# Side-chain changes in a nanobody against a Verrucomicrobiales endonuclease

Target, an endonuclease from Verrucomicrobiales (possibly one domain of it): MLTPTDIAEYGERHVEKWLIEHGYRCYHHKQLHGSKDLEARSDENNLLIHVSASLEPRHAPDLTQTDHDSVCARAMMLGFDPWMAQVQVDRHGDLFGEIEWKKLK

Starting nanobody, numbered sequentially like the target: QVQLVESGGGLVQAGGSLRLSCAASGSISGFNVMGWYRQAPGKQRELVATITSAGQTLYADSVKGRFTISRDNAKNTVYLQMNSLKPEDTAVYYCRHTQRSSDTFKDYWGQGTQVTVSS

This is the structural model for those sequences.
């Protein structure tokens, strides 16, 4: 049985794989306050991505207002585009369906 | 909306070559990524190669040095040159096109083309 920590880790790994396949270099950043945003850099643009993950069939939760504001504020300071990636995994940690991308504010 | 048409699959003997093509049509945005994925019976679909509209490539370790991905941006067409083919390359090959749309990323998949490598 996957733990909540396992689900989050698998979700982040799937998003990183997607980003690499799409021409991004990924940096897994934790701020001193425990933020789990991914930085993705390319020659075209740079993305700051909050990953939200769940075990199928449960939908990955939307950002709280606090997390939304935090991601957007950090993206503004970096000059990055803020995004959310919503990921479902199965009981083996494999991707279920497609990653759902949402550009933030 | 983007429509993908694959061609070039077929039956070939081990050591042979094939060239796959995938033409994208419809509402193509500027930055996009095209690529090839494959799925053998009973296996998960796996990456073969991708190429961005800027020409950056990525290859699966299993095909490096044997396969070459290229694209013609004027025709919105991606090619996969497959050399030194092995029986384990046998699979349905799917073209994938990913582009940014409004406030999300959109994925489009072709119907697939069969590649069969006999010994």
């Amino acid at each position: 049985m996957l733990t909540p920590t396992d689900i989050a880790e698998y979700g982040e790994r799937h998003v990183e794989k997607w980003l690499i396949e799409h021409g991004y270099r990924c940096y897994h950043h934790k701020q001193l306050h425990g933020s789990k945003d991914l930085e993705a850099r390319s020659d075209e643009n740079n993305l700051l991505i909050h990953v939200s993950a769940s075990l199928e069939p449960r939908h990955a939760p939307d950002l709280t207002q606090t997390d939304h504001d935090s991601v957007c504020a950090r993206a503004m300071m970096l000059g990055f585009d803020p995004w959310m990636a919503q990921v479902q995994v199965d009981r083996h940690g494999d991707l279920f369906g497609e990653i759902e991308w949402k550009k933030l504010k | 909306q983007v429509q993908l048409v694959e061609s070039g699959g077929g039956l070939v003997q081990a050591g042979g070559s094939l060239r796959l093509s995938c033409a994208a049509s419809g509402s193509i945005s500027g930055f996009n990524v095209m690529g090839w994925y494959r799925q053998a019976p009973g296996k998960q679909r796996e990456l073969v190669a991708t190429i961005t509209s800027a020409g950056q490539t990525l290859y699966a370790d299993s095909v490096k040095g044997r396969f070459t991905i290229s694209r013609d941006n004027a025709k919105n067409t991606v090619y996969l040159q497959m050399n030194s083919l092995k029986p384990e390359d046998t699979a349905v090959y799917y073209c994938r096109h990913t582009q940014r749309s409004s406030d999300t990323f959109k994925d489009y998949w072709g119907q697939g083309t069969q590649v069969t490598v006999s010994s």

All structures and binding effects were computed, not measured.

1. The first mutant combined T98L and F105M in the binder's CDR3 and came out far behind the starting design in the prediction. Leu98 still lay against target Trp18 and His22 but could not make threonine's hydrogen bond to His22. Met105 kept phenylalanine's partners, target Trp18, Trp83 and Trp101, yet the loop lost its hydrogen bonds to the target backbone at Trp101 and Lys103. Either change may have unsettled it.

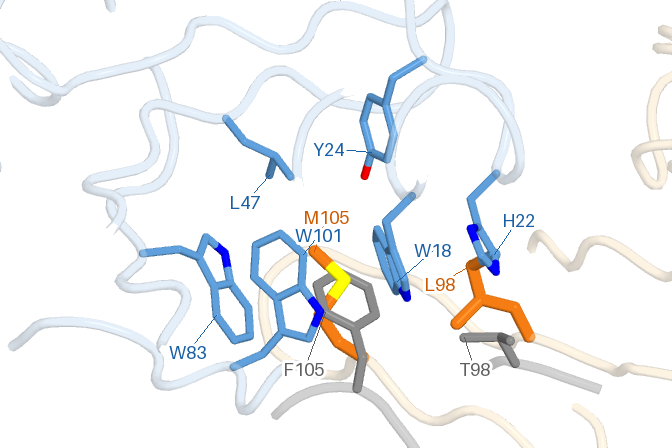
T98L and F105M near target Trp18, His22, Trp83 and Trp101, with old side chains gray, new ones orange and target residues blue. The close-ups each come from a single predicted structure, whose polar contacts are dashed; a bond that most other predictions lack is treated as absent in the text.

2. F31Y in CDR1, together with F105V, underperformed badly in silico. Binder Phe31 had rested on target Glu44, and Phe105 on the tryptophans. The mutant could not be placed reliably, so its contacts were unknown, although valine seemed small for that broad aromatic surface.

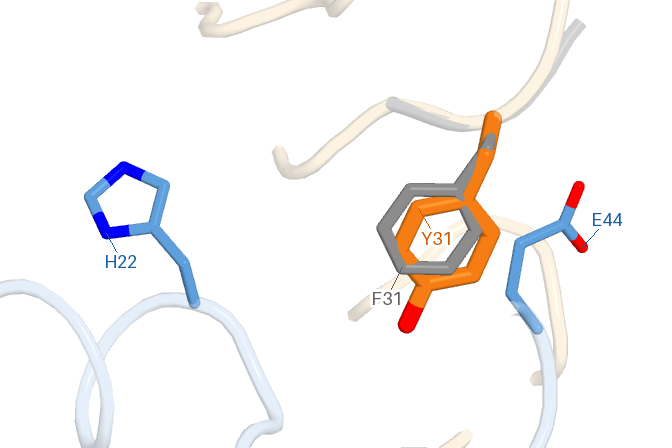
F31Y laid onto the earlier design's pose, beside target His22 and Glu44.

3. With Q56R and L58Y in CDR2, the mutant came out ahead in the prediction and became the incumbent. Gln56 had only grazed target Gly23, whereas the longer arginine settled against it, despite the nearby positive charge of target Arg25. Tyr58 kept leucine's contact with target Ile20, though not with Glu21. Better surface coverage may have helped, but neither change was tested alone.

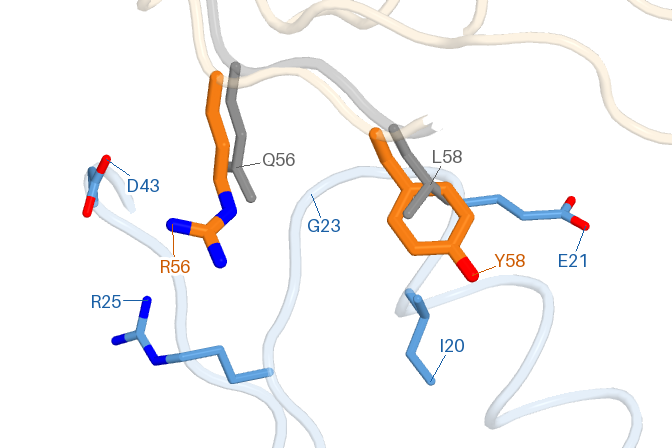
Q56R and L58Y with target Ile20, Glu21, Gly23 and Arg25.

4. V33I in CDR1 and D103G in CDR3 fell far behind the incumbent in the prediction, with no dependable binding geometry. Binder Val33 had sat against target His22, where a larger residue might not fit. Binder Asp103 had paired backbone to backbone with target Lys103. Glycine can make that bond too, but its flexibility may have loosened the loop.

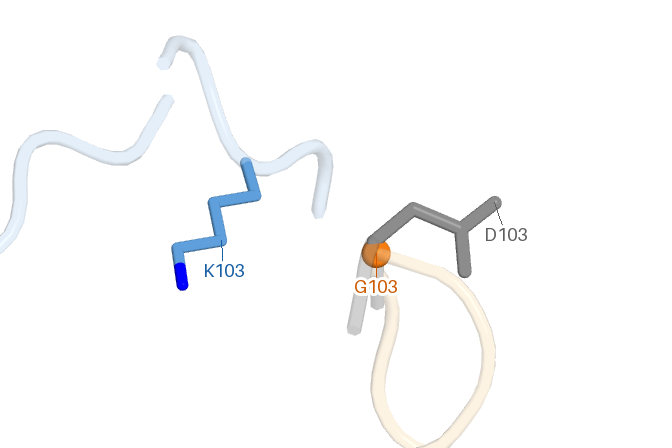
D103G beside target Lys103.

5. The CDR2 pair T52S and S53T underperformed by a wide margin in silico. Thr52 had brushed target His22 and Gly23, and Ser53 had hydrogen-bonded to target Glu44. Neither replacement held a steady contact, and a new bond from binder Arg56 to the Gly23 backbone evidently did not compensate. Keeping a hydroxyl did not guarantee keeping its bond.

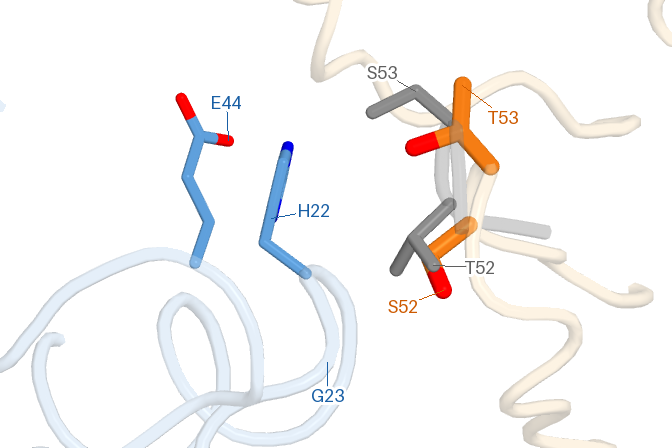
T52S and S53T with target His22, Gly23 and Glu44.

6. T104R and F105Y, both in CDR3, came out far behind in the prediction. Thr104 had hydrogen-bonded to the backbone of target Trp101, while arginine merely skimmed that region. Tyr105 retained the tryptophans and bonded to target Tyr24, but lost touch with Leu47. Binder Arg100 also lost its salt bridge to target Asp81, suggesting that the loop had shifted.

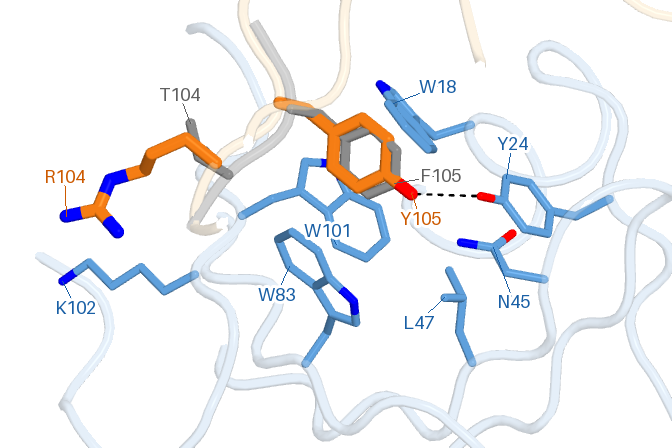
T104R and F105Y among target Trp18, Tyr24, Leu47, Trp83 and Trp101.

7. A mutant carrying F31M and F105R heavily underperformed the incumbent in silico. It lacked the rings that had met target Tyr24 and Glu44 (binder Phe31) and the tryptophan cluster (binder Phe105). No trustworthy complex emerged. Burying arginine's charge in that largely nonpolar cluster was one plausible cost.

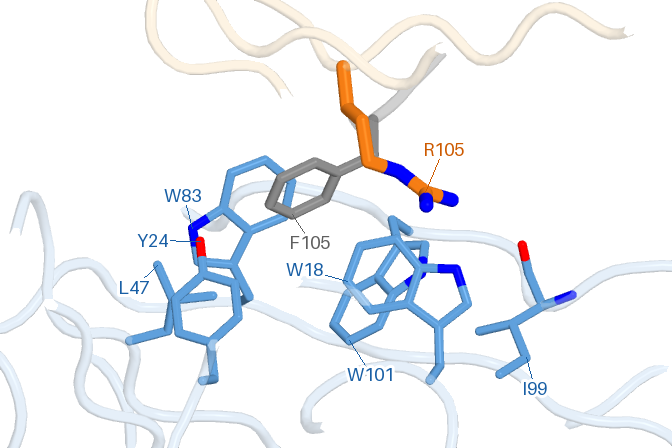
F105R laid onto the earlier design's pose, near target Trp18, Leu47, Trp83 and Trp101.

8. V33L in CDR1 with R96Y in CDR3 landed far behind in the prediction, again without a reliable placement. In the incumbent, binder Arg96 only lightly touched the target, including Glu21 and Glu98, but its charge may have suited those acids. Leucine, like isoleucine earlier, may have crowded target His22.

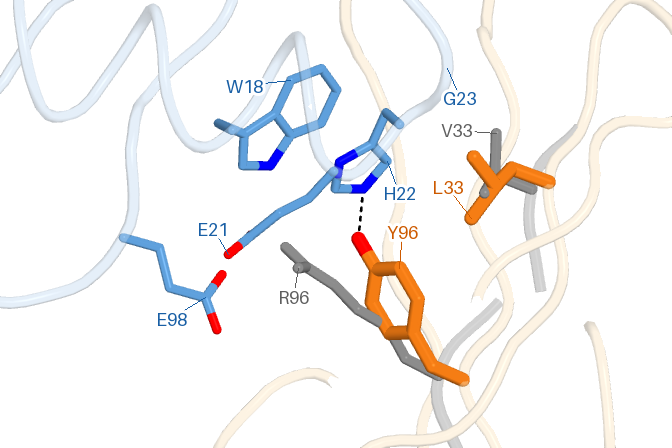
V33L and R96Y with target Trp18, Glu21, His22 and Glu98.

9. S53N in CDR2 and R100Q in CDR3 outperformed the incumbent in silico, and both were carried forward. Asn53 preserved serine's hydrogen bond to target Glu44. Gln100 kept arginine's bond to target Asn45 and its contact with Trp83, giving up the Asp81 salt bridge but also the like charge beside Lys103. A neutral amide may have suited this mixed-charge patch better. The gain came even though framework Tyr37 lost its bond to target Glu21.

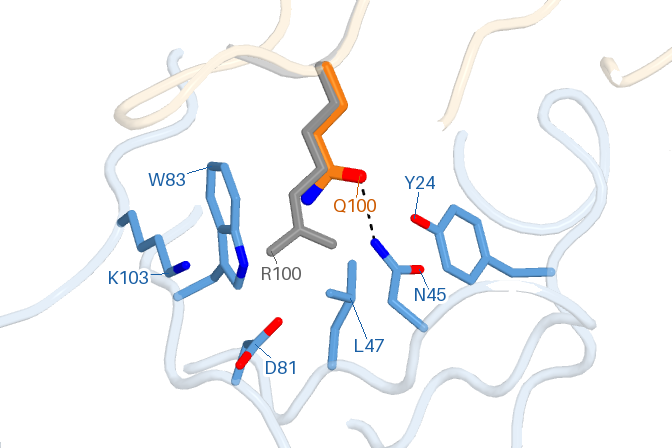
R100Q with target Asn45, Asp81, Trp83 and Lys103.

10. Q100Y plus F105V in CDR3 came out far behind the new incumbent in the prediction. The mutant had no credible pose to inspect. It had given up the amide that bonded to target Asn45 and the ring that covered the tryptophans, and either loss could have mattered.

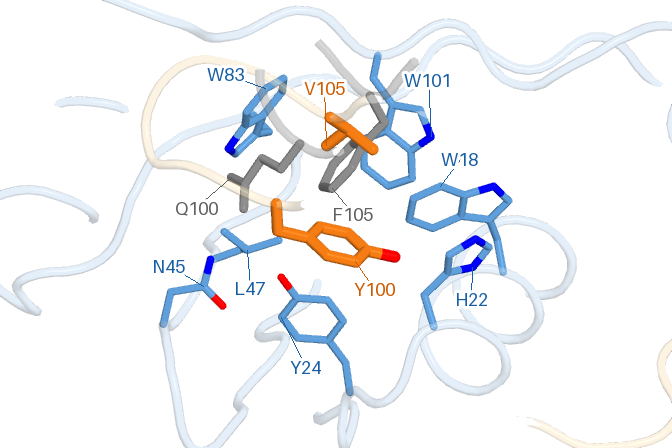
Q100Y and F105V near target Trp18, Asn45, Trp83 and Trp101.

11. F31Y, paired with A54G in CDR2, came out ahead in the prediction and became the incumbent. Tyr31 kept phenylalanine's contacts with target Tyr24 and Glu44, reached Ser42, and added a hydrogen bond to the His22 backbone. Ala54 had scarcely met target Asp43, and glycine made no lasting contact. The contacts pointed to tyrosine as the likelier contributor and cast suspicion on F105V in mutant 2, although the backgrounds differed.

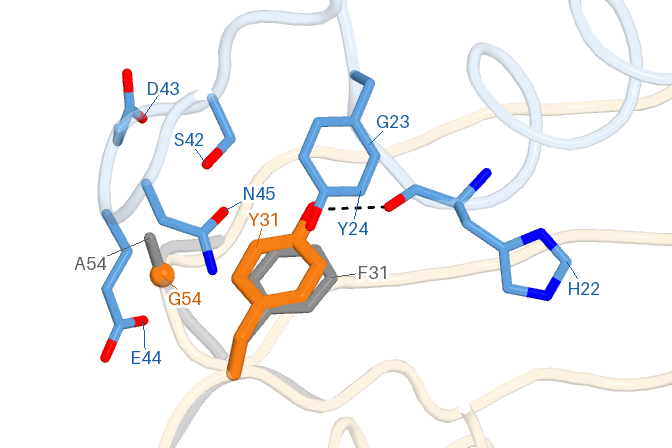
F31Y and A54G with target His22, Tyr24, Ser42, Asp43 and Glu44.

12. Y58F in CDR2 and T98S in CDR3 underperformed severely in silico. Phe58 lay on target Ile20 and Glu21, as Tyr58 did in the incumbent. Ser98, however, lost threonine's hydrogen bond to target His22 and hardly reached it or Trp18. Threonine's methyl group may have both filled space and oriented the hydroxyl.

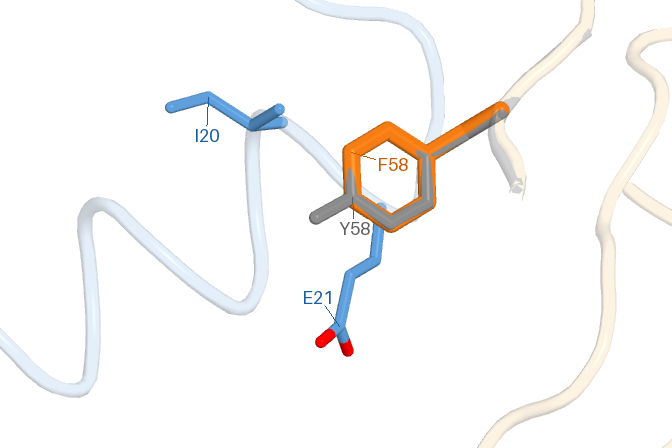
Y58F beside target Ile20 and Glu21.

13. The mutant with R56N in CDR2 and T98I in CDR3 came out behind in the prediction. Asn56 gave up arginine's packing on target Gly23 and Arg25 and only grazed Asp43. Ile98 kept contact with target Trp18 and His22 but had no hydroxyl to bond with His22. Binder Arg96 gained a salt bridge to target Glu98, apparently too little to make up the difference.

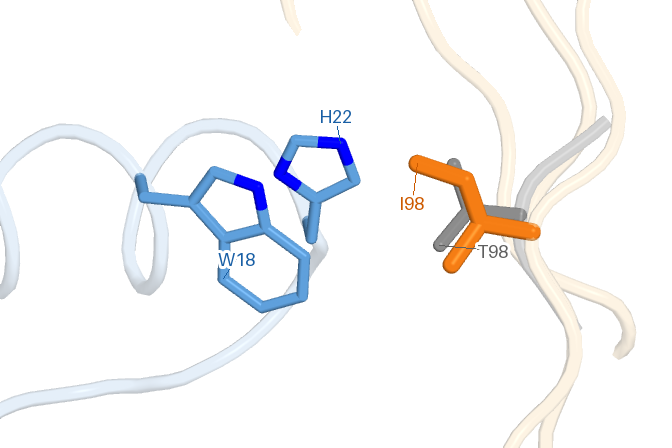
T98I against target Trp18 and His22.

14. N53G and R56N, both in CDR2, drew level in silico, so the incumbent stayed. Gly53 lost the hydrogen bond to target Glu44, while Asn56 traded arginine's packing for a bond to target Asp43. Binder Tyr37 regained its bond to target Glu21. Gains and losses may have cancelled, which also made T98I the likelier liability in mutant 13.

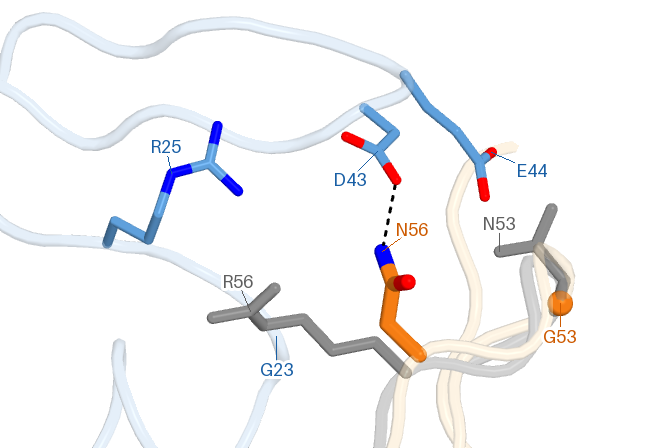
N53G and R56N with target Gly23, Arg25, Asp43 and Glu44.

15. Combining G30L in CDR1 with Y58F put the mutant far behind in the prediction. Gly30 had lain at the edge of target Glu44, leucine found no stable partner, and Phe58 kept Ile20 but not Glu21. Binder Tyr31 lost its bond to target His22 and its contacts with Tyr24 and Ser42, suggesting that replacing the neighbouring glycine had reshaped CDR1.

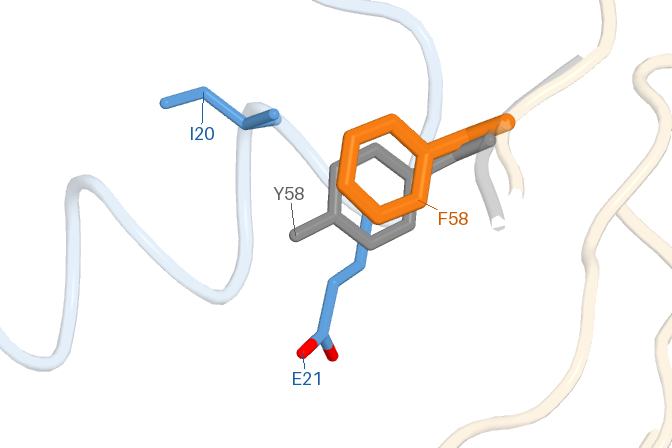
Y58F with target Ile20 and Glu21.

16. G30F in CDR1 and T52W in CDR2 greatly underperformed in silico. Phe30 touched target Glu44 as faintly as glycine had, while Trp52 packed against it, leaving threonine's light contacts with His22 and Gly23. Binder Tyr31 lost the same interactions as in mutant 15, again implicating the loss of Gly30.

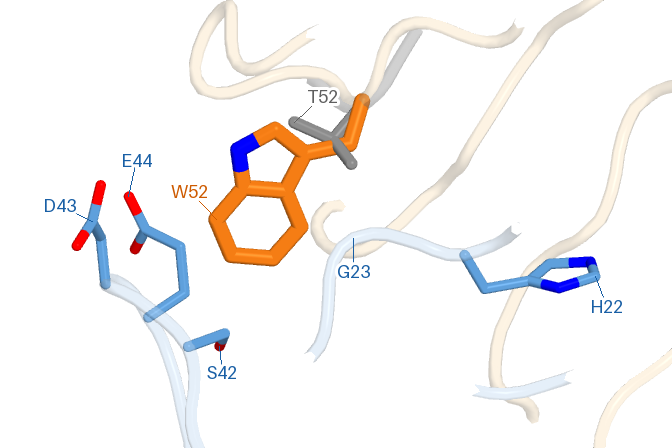
T52W near target His22, Gly23 and Glu44.

The best design overall was mutant 11, carrying F31Y, S53N, A54G, Q56R, L58Y and R100Q. It came out far ahead of the start in the prediction, with a confidently modelled interface.

Final sequence: QVQLVESGGGLVQAGGSLRLSCAASGSISGYNVMGWYRQAPGKQRELVATITNGGRTYYADSVKGRFTISRDNAKNTVYLQMNSLKPEDTAVYYCRHTQQSSDTFKDYWGQGTQVTVSS

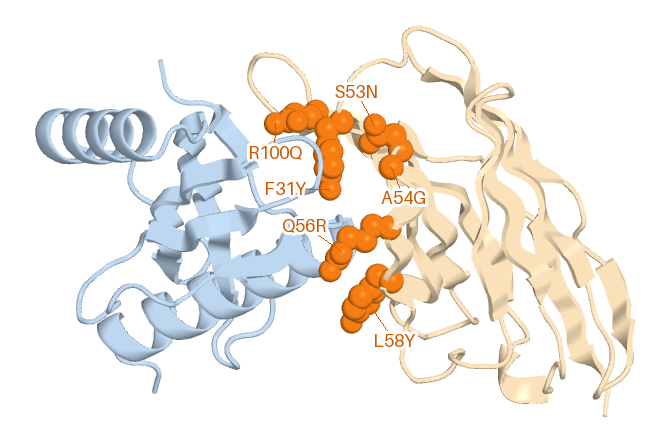
The final complex, with the target pale blue, the binder pale orange and the side chains that differ from the start as orange spheres.

Because changes came in pairs, the preferences at single positions remained inferences. In CDR3, the predictions favored phenylalanine at 105 against target Trp18, Trp83 and Trp101, and threonine at 98, which both packed on and bonded to target His22. They also favored neutral glutamine at 100 beside target Asn45, and keeping binder Asp103 and Thr104 bonded to the target backbone.

Around target residues 20 to 25 and Glu44, the predictions favored tyrosine at binder 31, a compact valine at 33 and tyrosine at 58, although the contacts did not explain a need for the hydroxyl of Tyr58. Binder Leu47 and Thr50 held target Glu21 and were never varied. Asn53 and Arg56 served well but appeared replaceable together. The predictions weighed against replacing Phe105, Thr98 or Thr52, enlarging Val33, and putting bulk in place of Gly30.